Engineer: A methionine on a target helix, ringed by binder side chains, marks this site on a death domain-containing protein from Pteriomorphia.

The target sequence is: MGKKSPQKLDKAQNSASQQSSSTSALKKEAAVLKDTSLAVLSRELGALDKHSGLMLGMYLNVPNTTIVNIANAASDDGYSDVSDRTRIDTTQKILLTWKDSWKDMRPKIKEREKVKELARAVTEMGKSEMASVITEKHGENAELTADAFTGLTS

The starting 65-residue minibinder is: SEEELKELFAIMRKIVRRLAKEGKSLTDIFKEVIKELSEKYSVELLNSPEVNRELIKSFKEYEKQ

The two are predicted to dock like this:
Amino acid sequence: MGKKSPQKLDKAQNSASQQSSSTSALKKEAAVLKDTSLAVLSRELGALDKHSGLMLGMYLNVPNTTIVNIANAASDDGYSDVSDRTRIDTTQKILLTWKDSWKDMRPKIKEREKVKELARAVTEMGKSEMASVITEKHGENAELTADAFTGLTS
Amino acid sequence: SEEELKELFAIMRKIVRRLAKEGKSLTDIFKEVIKELSEKYSVELLNSPEVNRELIKSFKEYEKQ
Repeated sequence: MGKKSPQKLDKAQNSASQQSSSTSALKKEAAVLKDTSLAVLSRELGALDKHSGLMLGMYLNVPNTTIVNIANAASDDGYSDVSDRTRIDTTQKILLTWKDSWKDMRPKIKEREKVKELARAVTEMGKSEMASVITEKHGENAELTADAFTGLTS
Repeated sequence: SEEELKELFAIMRKIVRRLAKEGKSLTDIFKEVIKELSEKYSVELLNSPEVNRELIKSFKEYEKQ
């Protein structure tokens, strides 16, 4: 029965999802949503240009005032002159805020719905090839890696 | 309300156009737009989906300039 309520990471998105047996910390998180994967995505977006990381937060419906607070903490003198490192870090904070926004929702949101929302936002932002990487890696149950984005950002 | 949103959108467009003429980056425009609008409108309204959609639209239009 290989997909037992599917292996631990995807939690029984089938009929048993209502029971969601809150078994403790079994690894149910989608690999593309792990902190390491979001760090890769943040690096790709933050190095791409000066605004894509913040714009992704808007497309993901992170509250606008939260995005501004994160950007202000990175630089009081104006965000346009920050280093690539600071821009990558800011993008990562936005993505982690987005991921954390699901933790208190009830009923719990299935990991594939979170992945679908991320891919939708990236697509609507005009980065459809990057969104395809996200959905492909999710289907492979794999993390995002920098080489998966090679050729899309060079 | 619908009237409040229309007023907000008009103010937002004016601020975005002014700052774009000053050569500010999209990120800095975003920060200043939210700061200026927060002087008049509630946090709940600024974070609403309707305002978010209009911000995105405005930024896409001025990104082409």

Analyst: That residue is the target's Met58. All structures and outcomes here are computed predictions about the interface, not measurements. Each design edits the binder and is compared with the parent, the best design so far.

Engineer: Binder Ile34 rests against target Asn64 and Val68. What does isoleucine 34 to glutamine do?

Analyst: It underperforms badly in silico. Gln34 finds no steady partner and the binder shifts, suggesting that this spot needs a nonpolar side chain.

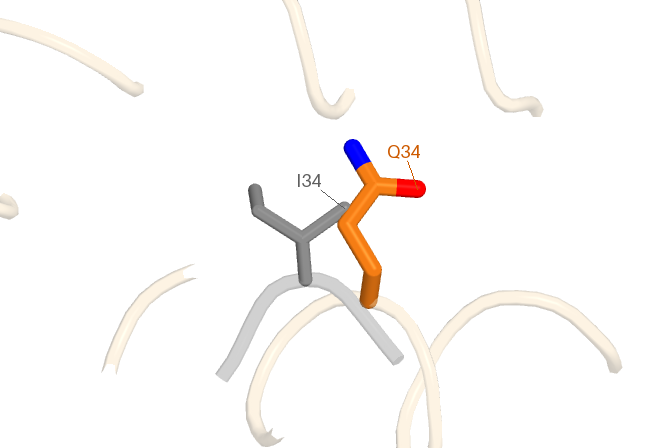
Isoleucine 34 to glutamine, old binder overlaid on the new pose, with the old side chain gray, the new orange, and target residues, blue elsewhere, too distant to draw. Dashes in these pictures mark polar contacts in a single prediction; the description keeps to bonds found in a majority of the models.

Engineer: What about threonine 27 to glutamine, aspartate 28 to asparagine and phenylalanine 59 to glutamine? On the target, the threonine touches Leu54, Tyr79 and the Lys50 backbone, the aspartate Gly78 and Tyr79, and the phenylalanine Met55 and Met58.

Analyst: Together they are expected to hurt. The new residues keep target Leu54, Tyr79 and Met55 respectively, but nothing else. Thinner packing may be responsible, though no edit is isolated.

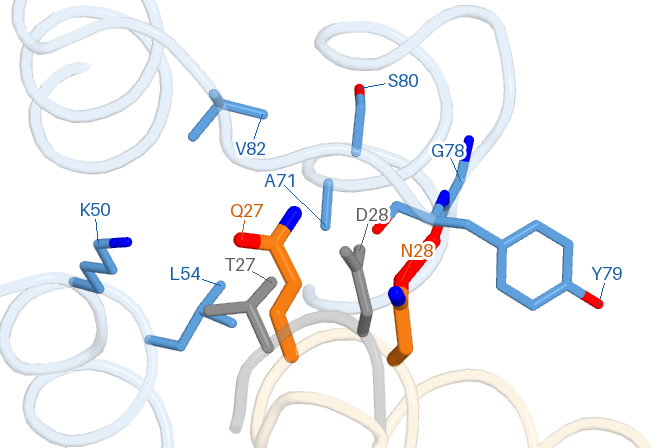
Threonine 27 to glutamine and aspartate 28 to asparagine, near target Lys50, Leu54 and Tyr79.

Engineer: And threonine 27 to valine with leucine 46 to valine? The threonine hydrogen-bonds to target Lys50's backbone, and the leucine's backbone to target Asn64.

Analyst: This design outperforms in silico and becomes the parent. Binder Val27 gives up its bond but nestles against target His51, Leu54 and Tyr79, while Val46 keeps the backbone bond. The largely nonpolar patch may prefer a methyl to a hydroxyl, though either edit could contribute.

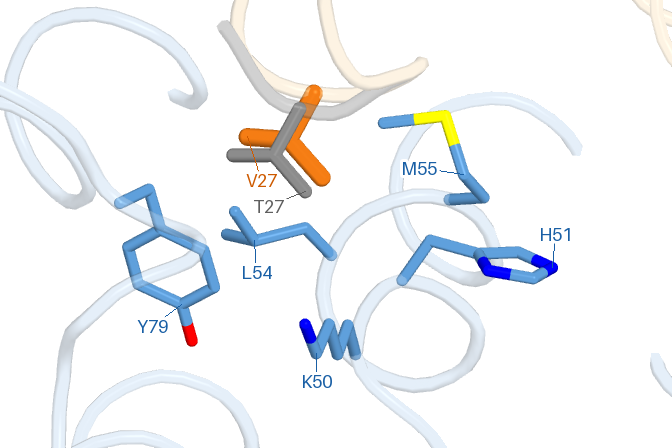
Threonine 27 to valine, beside target His51, Leu54 and Tyr79.

Engineer: Take leucine 26 to isoleucine, asparagine 47 to aspartate and lysine 60 to arginine. The originals meet target His51, Pro63 through Thr65, and Tyr59, respectively.

Analyst: The prediction hardly moves, so the parent stays. Binder Ile26 and Asp47 preserve the old contacts, and Arg60 hydrogen-bonds to target Tyr59 and the Glu124 backbone. Such bonds may add little where water competes.

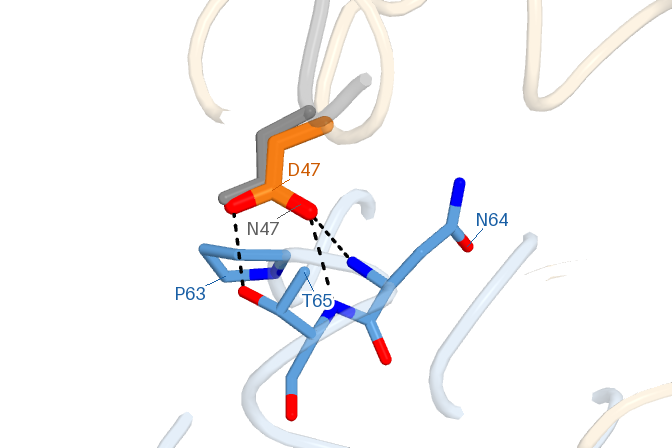
Asparagine 47 to aspartate, with target Pro63, Asn64 and Thr65.

Engineer: What of valine 43 to alanine? The valine only grazes target Thr65.

Analyst: It is neutral in silico and is not kept. Alanine loses that contact, which probably matters little.

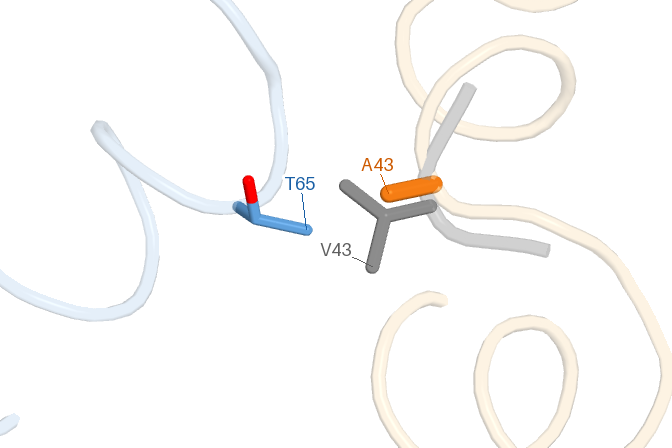
Valine 43 to alanine, near target Thr65.

Engineer: Next come serine 25 to glycine, valine 46 to threonine and lysine 60 to leucine. The old residues respectively brush target Ser80, bond to Asn64 and lean on Tyr59.

Analyst: They are expected to hurt greatly. Binder Gly25 has no steady partner, Thr46 keeps its backbone bond and Leu60 meets target Met55. The pose shifts, taking binder Val27 off target Leu54. A looser loop or a more polar position 46 could be the cause.

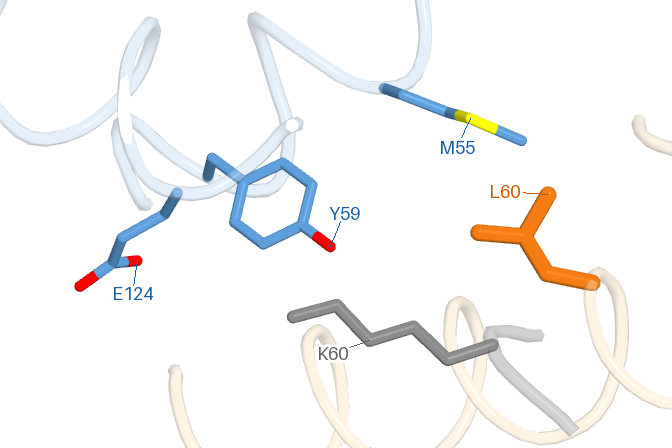
Lysine 60 to leucine, with target Met55, Tyr59 and Glu124.

Engineer: How about leucine 26 to valine, asparagine 47 to aspartate and phenylalanine 59 to leucine? Their target partners are His51, Pro63 through Thr65, and Met55 with Met58.

Analyst: The design ties in silico, leaving the parent in place. Binder Val26 and Asp47 hold their partners, Leu59 has no steady contact, and Leu55 regains target Met58, perhaps compensating.

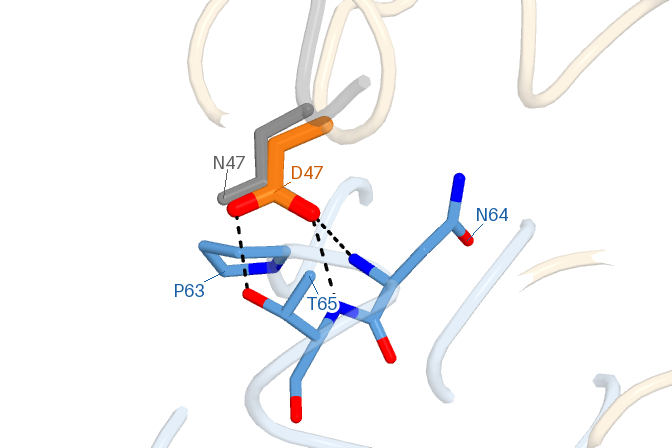
Asparagine 47 to aspartate, beside target Pro63, Asn64 and Thr65.

Engineer: Consider asparagine 47 to valine with lysine 60 to alanine. The asparagine hydrogen-bonds to target Asn64 and Thr65, and the lysine lies against target Tyr59.

Analyst: That underperforms severely in silico, and the binder cannot be placed reliably. Valine's side chain cannot hydrogen-bond, a plausible cause, although the alanine may contribute.

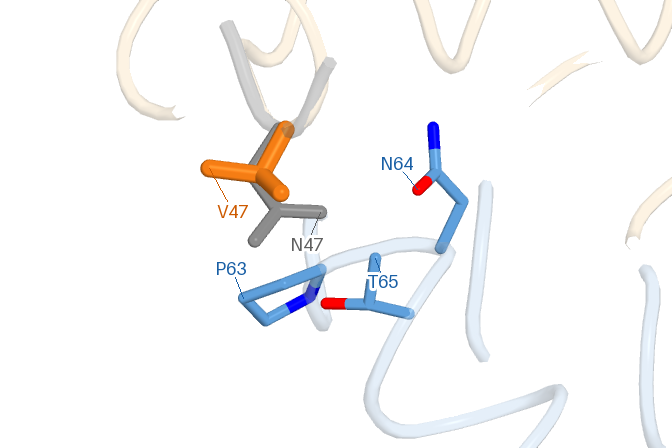
Asparagine 47 to valine, with target Pro63, Asn64 and Thr65.

Engineer: Binder Glu63 hydrogen-bonds to target His51. What follows from glutamate 63 to isoleucine?

Analyst: The edit is expected to help and is carried forward. Ile63 packs against that histidine, and binder Leu55 returns to target Met58. Covering the ring seems worth more than an exposed hydrogen bond.

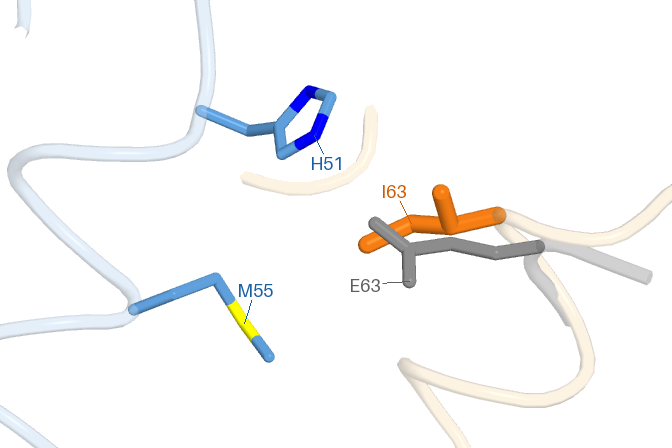
Glutamate 63 to isoleucine, beside target His51 and Met55.

Engineer: And valine 43 to leucine with leucine 55 to isoleucine? The valine skims target Thr65, and the leucine presses on target Met58.

Analyst: In silico, the pair underperforms. Both contacts persist, but binder Leu26 loses target Met55, and binder Asn52 its bond to target Asn61. Isoleucine's branching near the backbone may disturb neighboring packing.

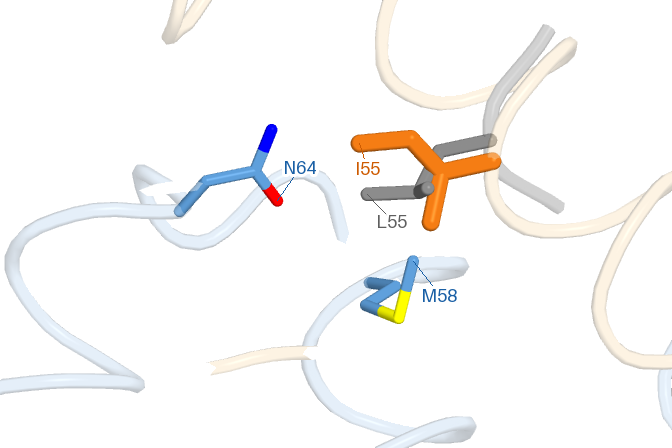
Leucine 55 to isoleucine, with target Met58 and Asn64.

Engineer: Binder Arg18 has no steady target partner. What does arginine 18 to lysine change?

Analyst: Essentially nothing in the prediction, so the parent stands. Lysine keeps the charge and likewise stays off the target, which probably explains it.

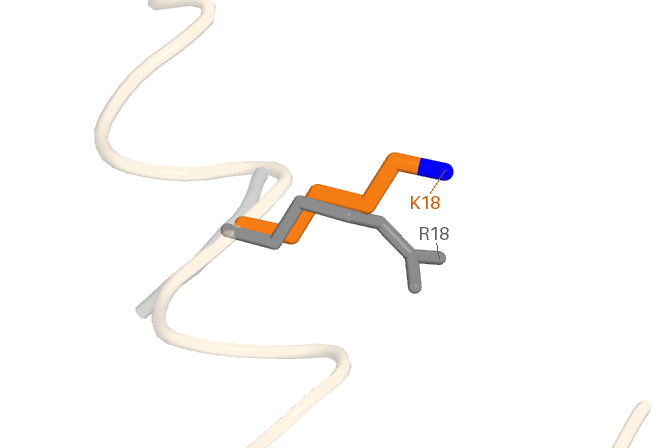
Arginine 18 to lysine, with no target residue near enough to draw.

Engineer: Now leucine 26 to valine and phenylalanine 30 to leucine. The leucine touches target His51 and Met55, while the ring sits among target Leu54, Met58, Asn64, Ile67 and Val68.

Analyst: These are expected to hurt. Binder Val26 keeps its partners, but Leu30 reaches only target Val68, so an underfilled pocket is the likely problem.

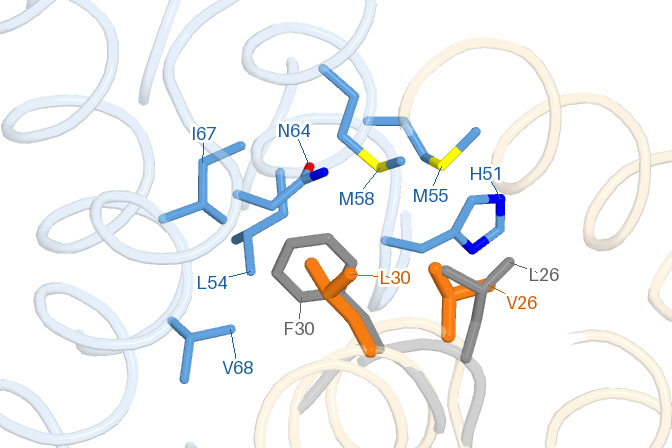
Phenylalanine 30 to leucine and leucine 26 to valine, with target His51, Met58 and Val68.

Engineer: What about phenylalanine 30 to valine alone, in that same pocket?

Analyst: It underperforms by a wide margin in silico. Val30 retains target Asn64 and Val68 but loses Leu54, Met58 and Ile67. This lone edit suggests that the ring's reach matters, beyond being nonpolar.

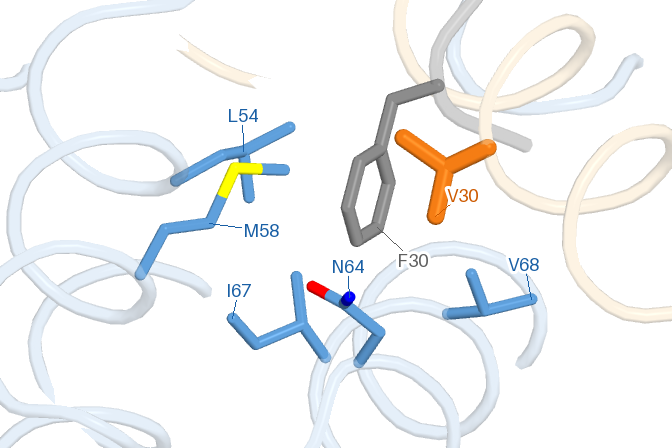
Phenylalanine 30 to valine, with target Leu54, Met58, Ile67 and Val68.

Engineer: And aspartate 28 to histidine with phenylalanine 30 to aspartate? Binder Asp28 bonds to target Ser80, and the ring fills the pocket by target Met58.

Analyst: The combination is expected to hurt severely. Binder His28 has no steady contact, Asp30 meets only target Asn64 and Val68, and the pose moves. A short, charged group probably suits this oily pocket poorly.

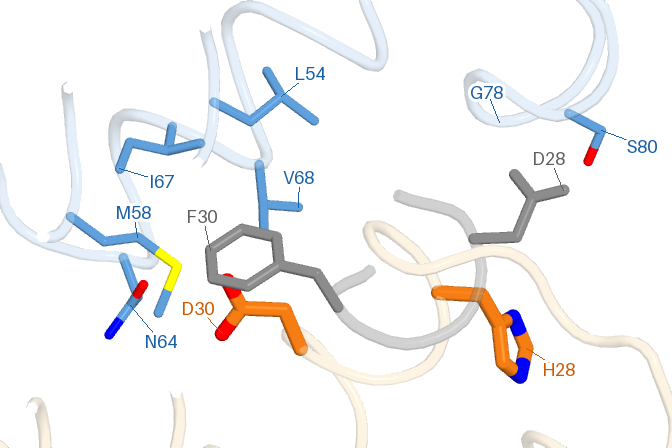
Phenylalanine 30 to aspartate and aspartate 28 to histidine, with target Met58, Val68 and Ser80.

Engineer: Take valine 27 to glycine, phenylalanine 30 to tyrosine and leucine 55 to aspartate. The valine covers target Leu54 and Tyr79, and the others share target Met58.

Analyst: This design underperforms heavily in silico. Binder Tyr30 keeps most pocket contacts and, like Asp55, bonds to target Asn64, while Gly27 just brushes target Gly78 and Tyr79. The new bonds apparently cannot replace lost nonpolar packing, but tyrosine's own effect is unknown.

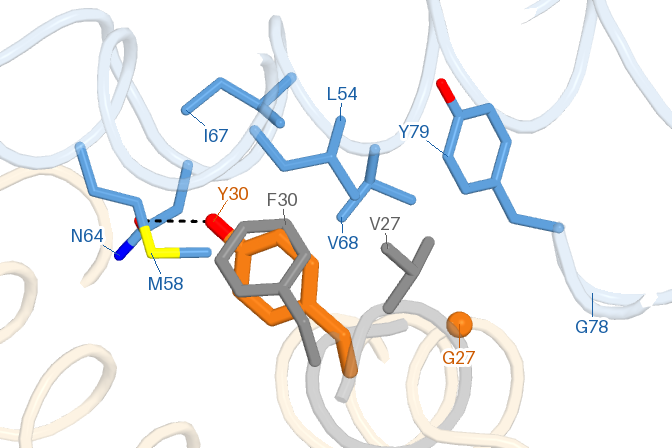
Phenylalanine 30 to tyrosine and valine 27 to glycine, with target Leu54, Asn64 and Tyr79.

Engineer: What of serine 38 to glutamate with leucine 55 to histidine? The serine grazes target Thr65, and the leucine rests on target Met58.

Analyst: They are expected to hurt a great deal. Binder Glu38 packs against target Thr65, but His55 only skims target Met58 and Asn64. Poorer cover for the methionine is a likely contributor.

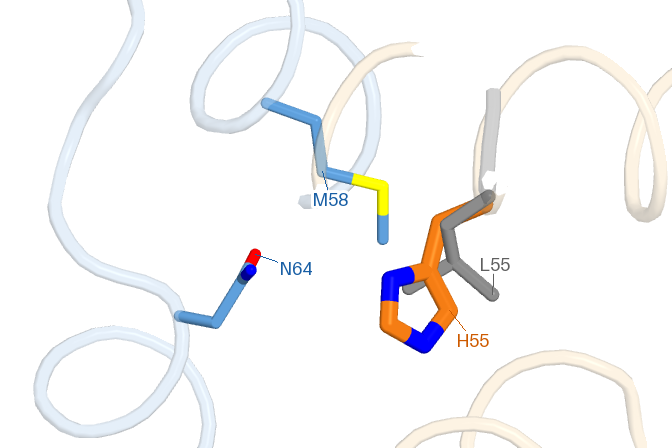
Leucine 55 to histidine, beside target Met58 and Asn64.

Engineer: And serine 38 to threonine alone, from that light contact with target Thr65?

Analyst: It comes out level in silico and is left behind. The contact stays faint, so the added methyl seems to gain nothing.

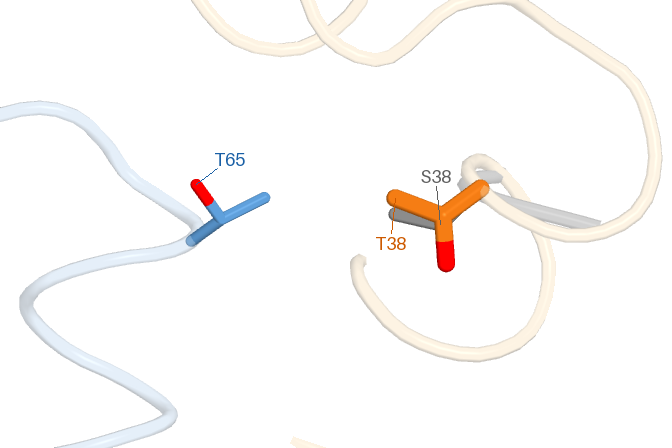
Serine 38 to threonine, near target Thr65.

Engineer: Binder Val46 bonds to target Asn64 through its backbone. How does valine 46 to aspartate fare?

Analyst: It underperforms sharply in silico. Asp46 touches target Pro63 and bonds to Thr65 and the Asn64 backbone, but the binder shifts, its Val27 losing target Leu54 and its Phe30 losing target Ile67. The new bonds may draw it away from its nonpolar contacts.

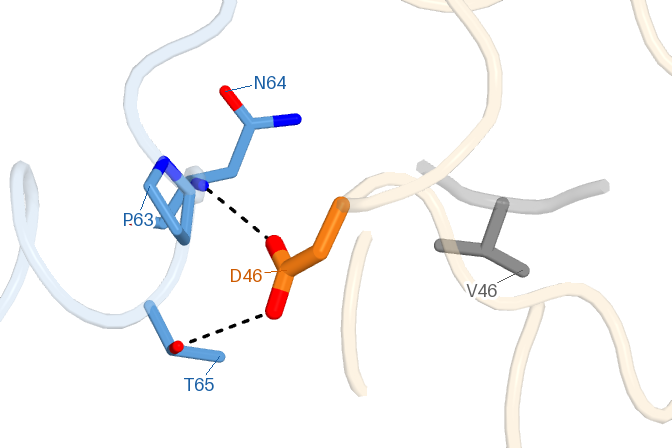
Valine 46 to aspartate, old binder overlaid on the new pose, with target Pro63, Asn64 and Thr65.

Engineer: How about proline 49 to glutamine, phenylalanine 59 to leucine and lysine 60 to valine? The proline has no steady partner, the ring lies on target Met55 and Met58, and the lysine brushes target Tyr59.

Analyst: The design outperforms the parent in silico and replaces it. Binder Leu59 keeps both methionines, Gln49 grazes target Asn61, and Val60 skims target Met55 and Tyr59. These contacts do not explain the gain or single out an edit.

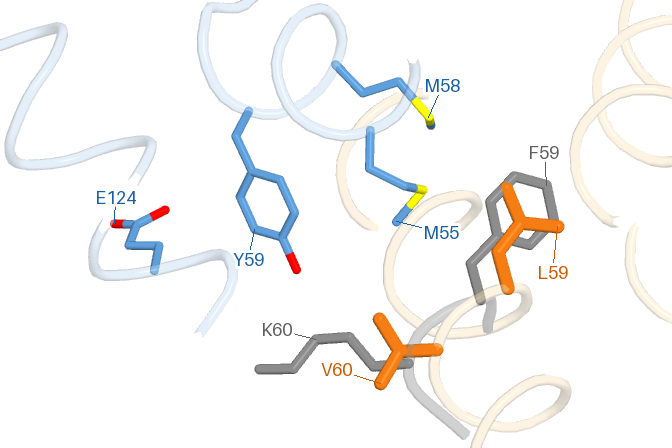
Phenylalanine 59 to leucine and lysine 60 to valine, with target Met55, Met58 and Tyr59.

Engineer: Which design is best overall?

Analyst: That one, which far outperforms the start in silico and has a confidently predicted interface. It carries Val27, Val46, Gln49, Leu59, Val60 and Ile63.

Its sequence is: SEEELKELFAIMRKIVRRLAKEGKSLVDIFKEVIKELSEKYSVELVNSQEVNRELIKSLVEYIKQ

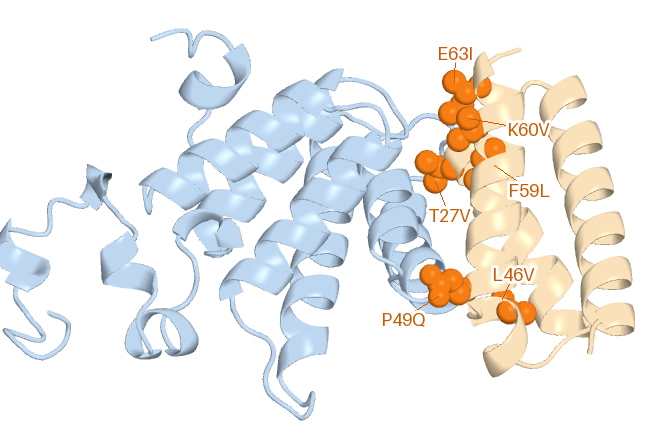
The final complex, target pale blue and binder pale orange, with side chains changed from the start as orange spheres.

Engineer: So what does this target want from a binder?

Analyst: The predictions favor nonpolar cover around target Met58, with binder Phe30 filling the adjoining pocket and Leu55, Ile56 and either leucine or phenylalanine at 59 alongside. They also favor binder Ile34 against target Val68, binder Val27 against target Leu54, and binder Leu26 and Ile63 against target His51.

The polar anchor is target Asn64 and Thr65, held by the backbone of binder Val46 and by asparagine or aspartate at 47. Binder Asn52 adds a bond to target Met58's backbone, while binder positions 18, 38 and 43 tolerate mild edits. The predictions argue against shrinking binder residue 30, putting polar side chains at 34 or 46 and probably 55, and gaining hydrogen bonds at the cost of packing.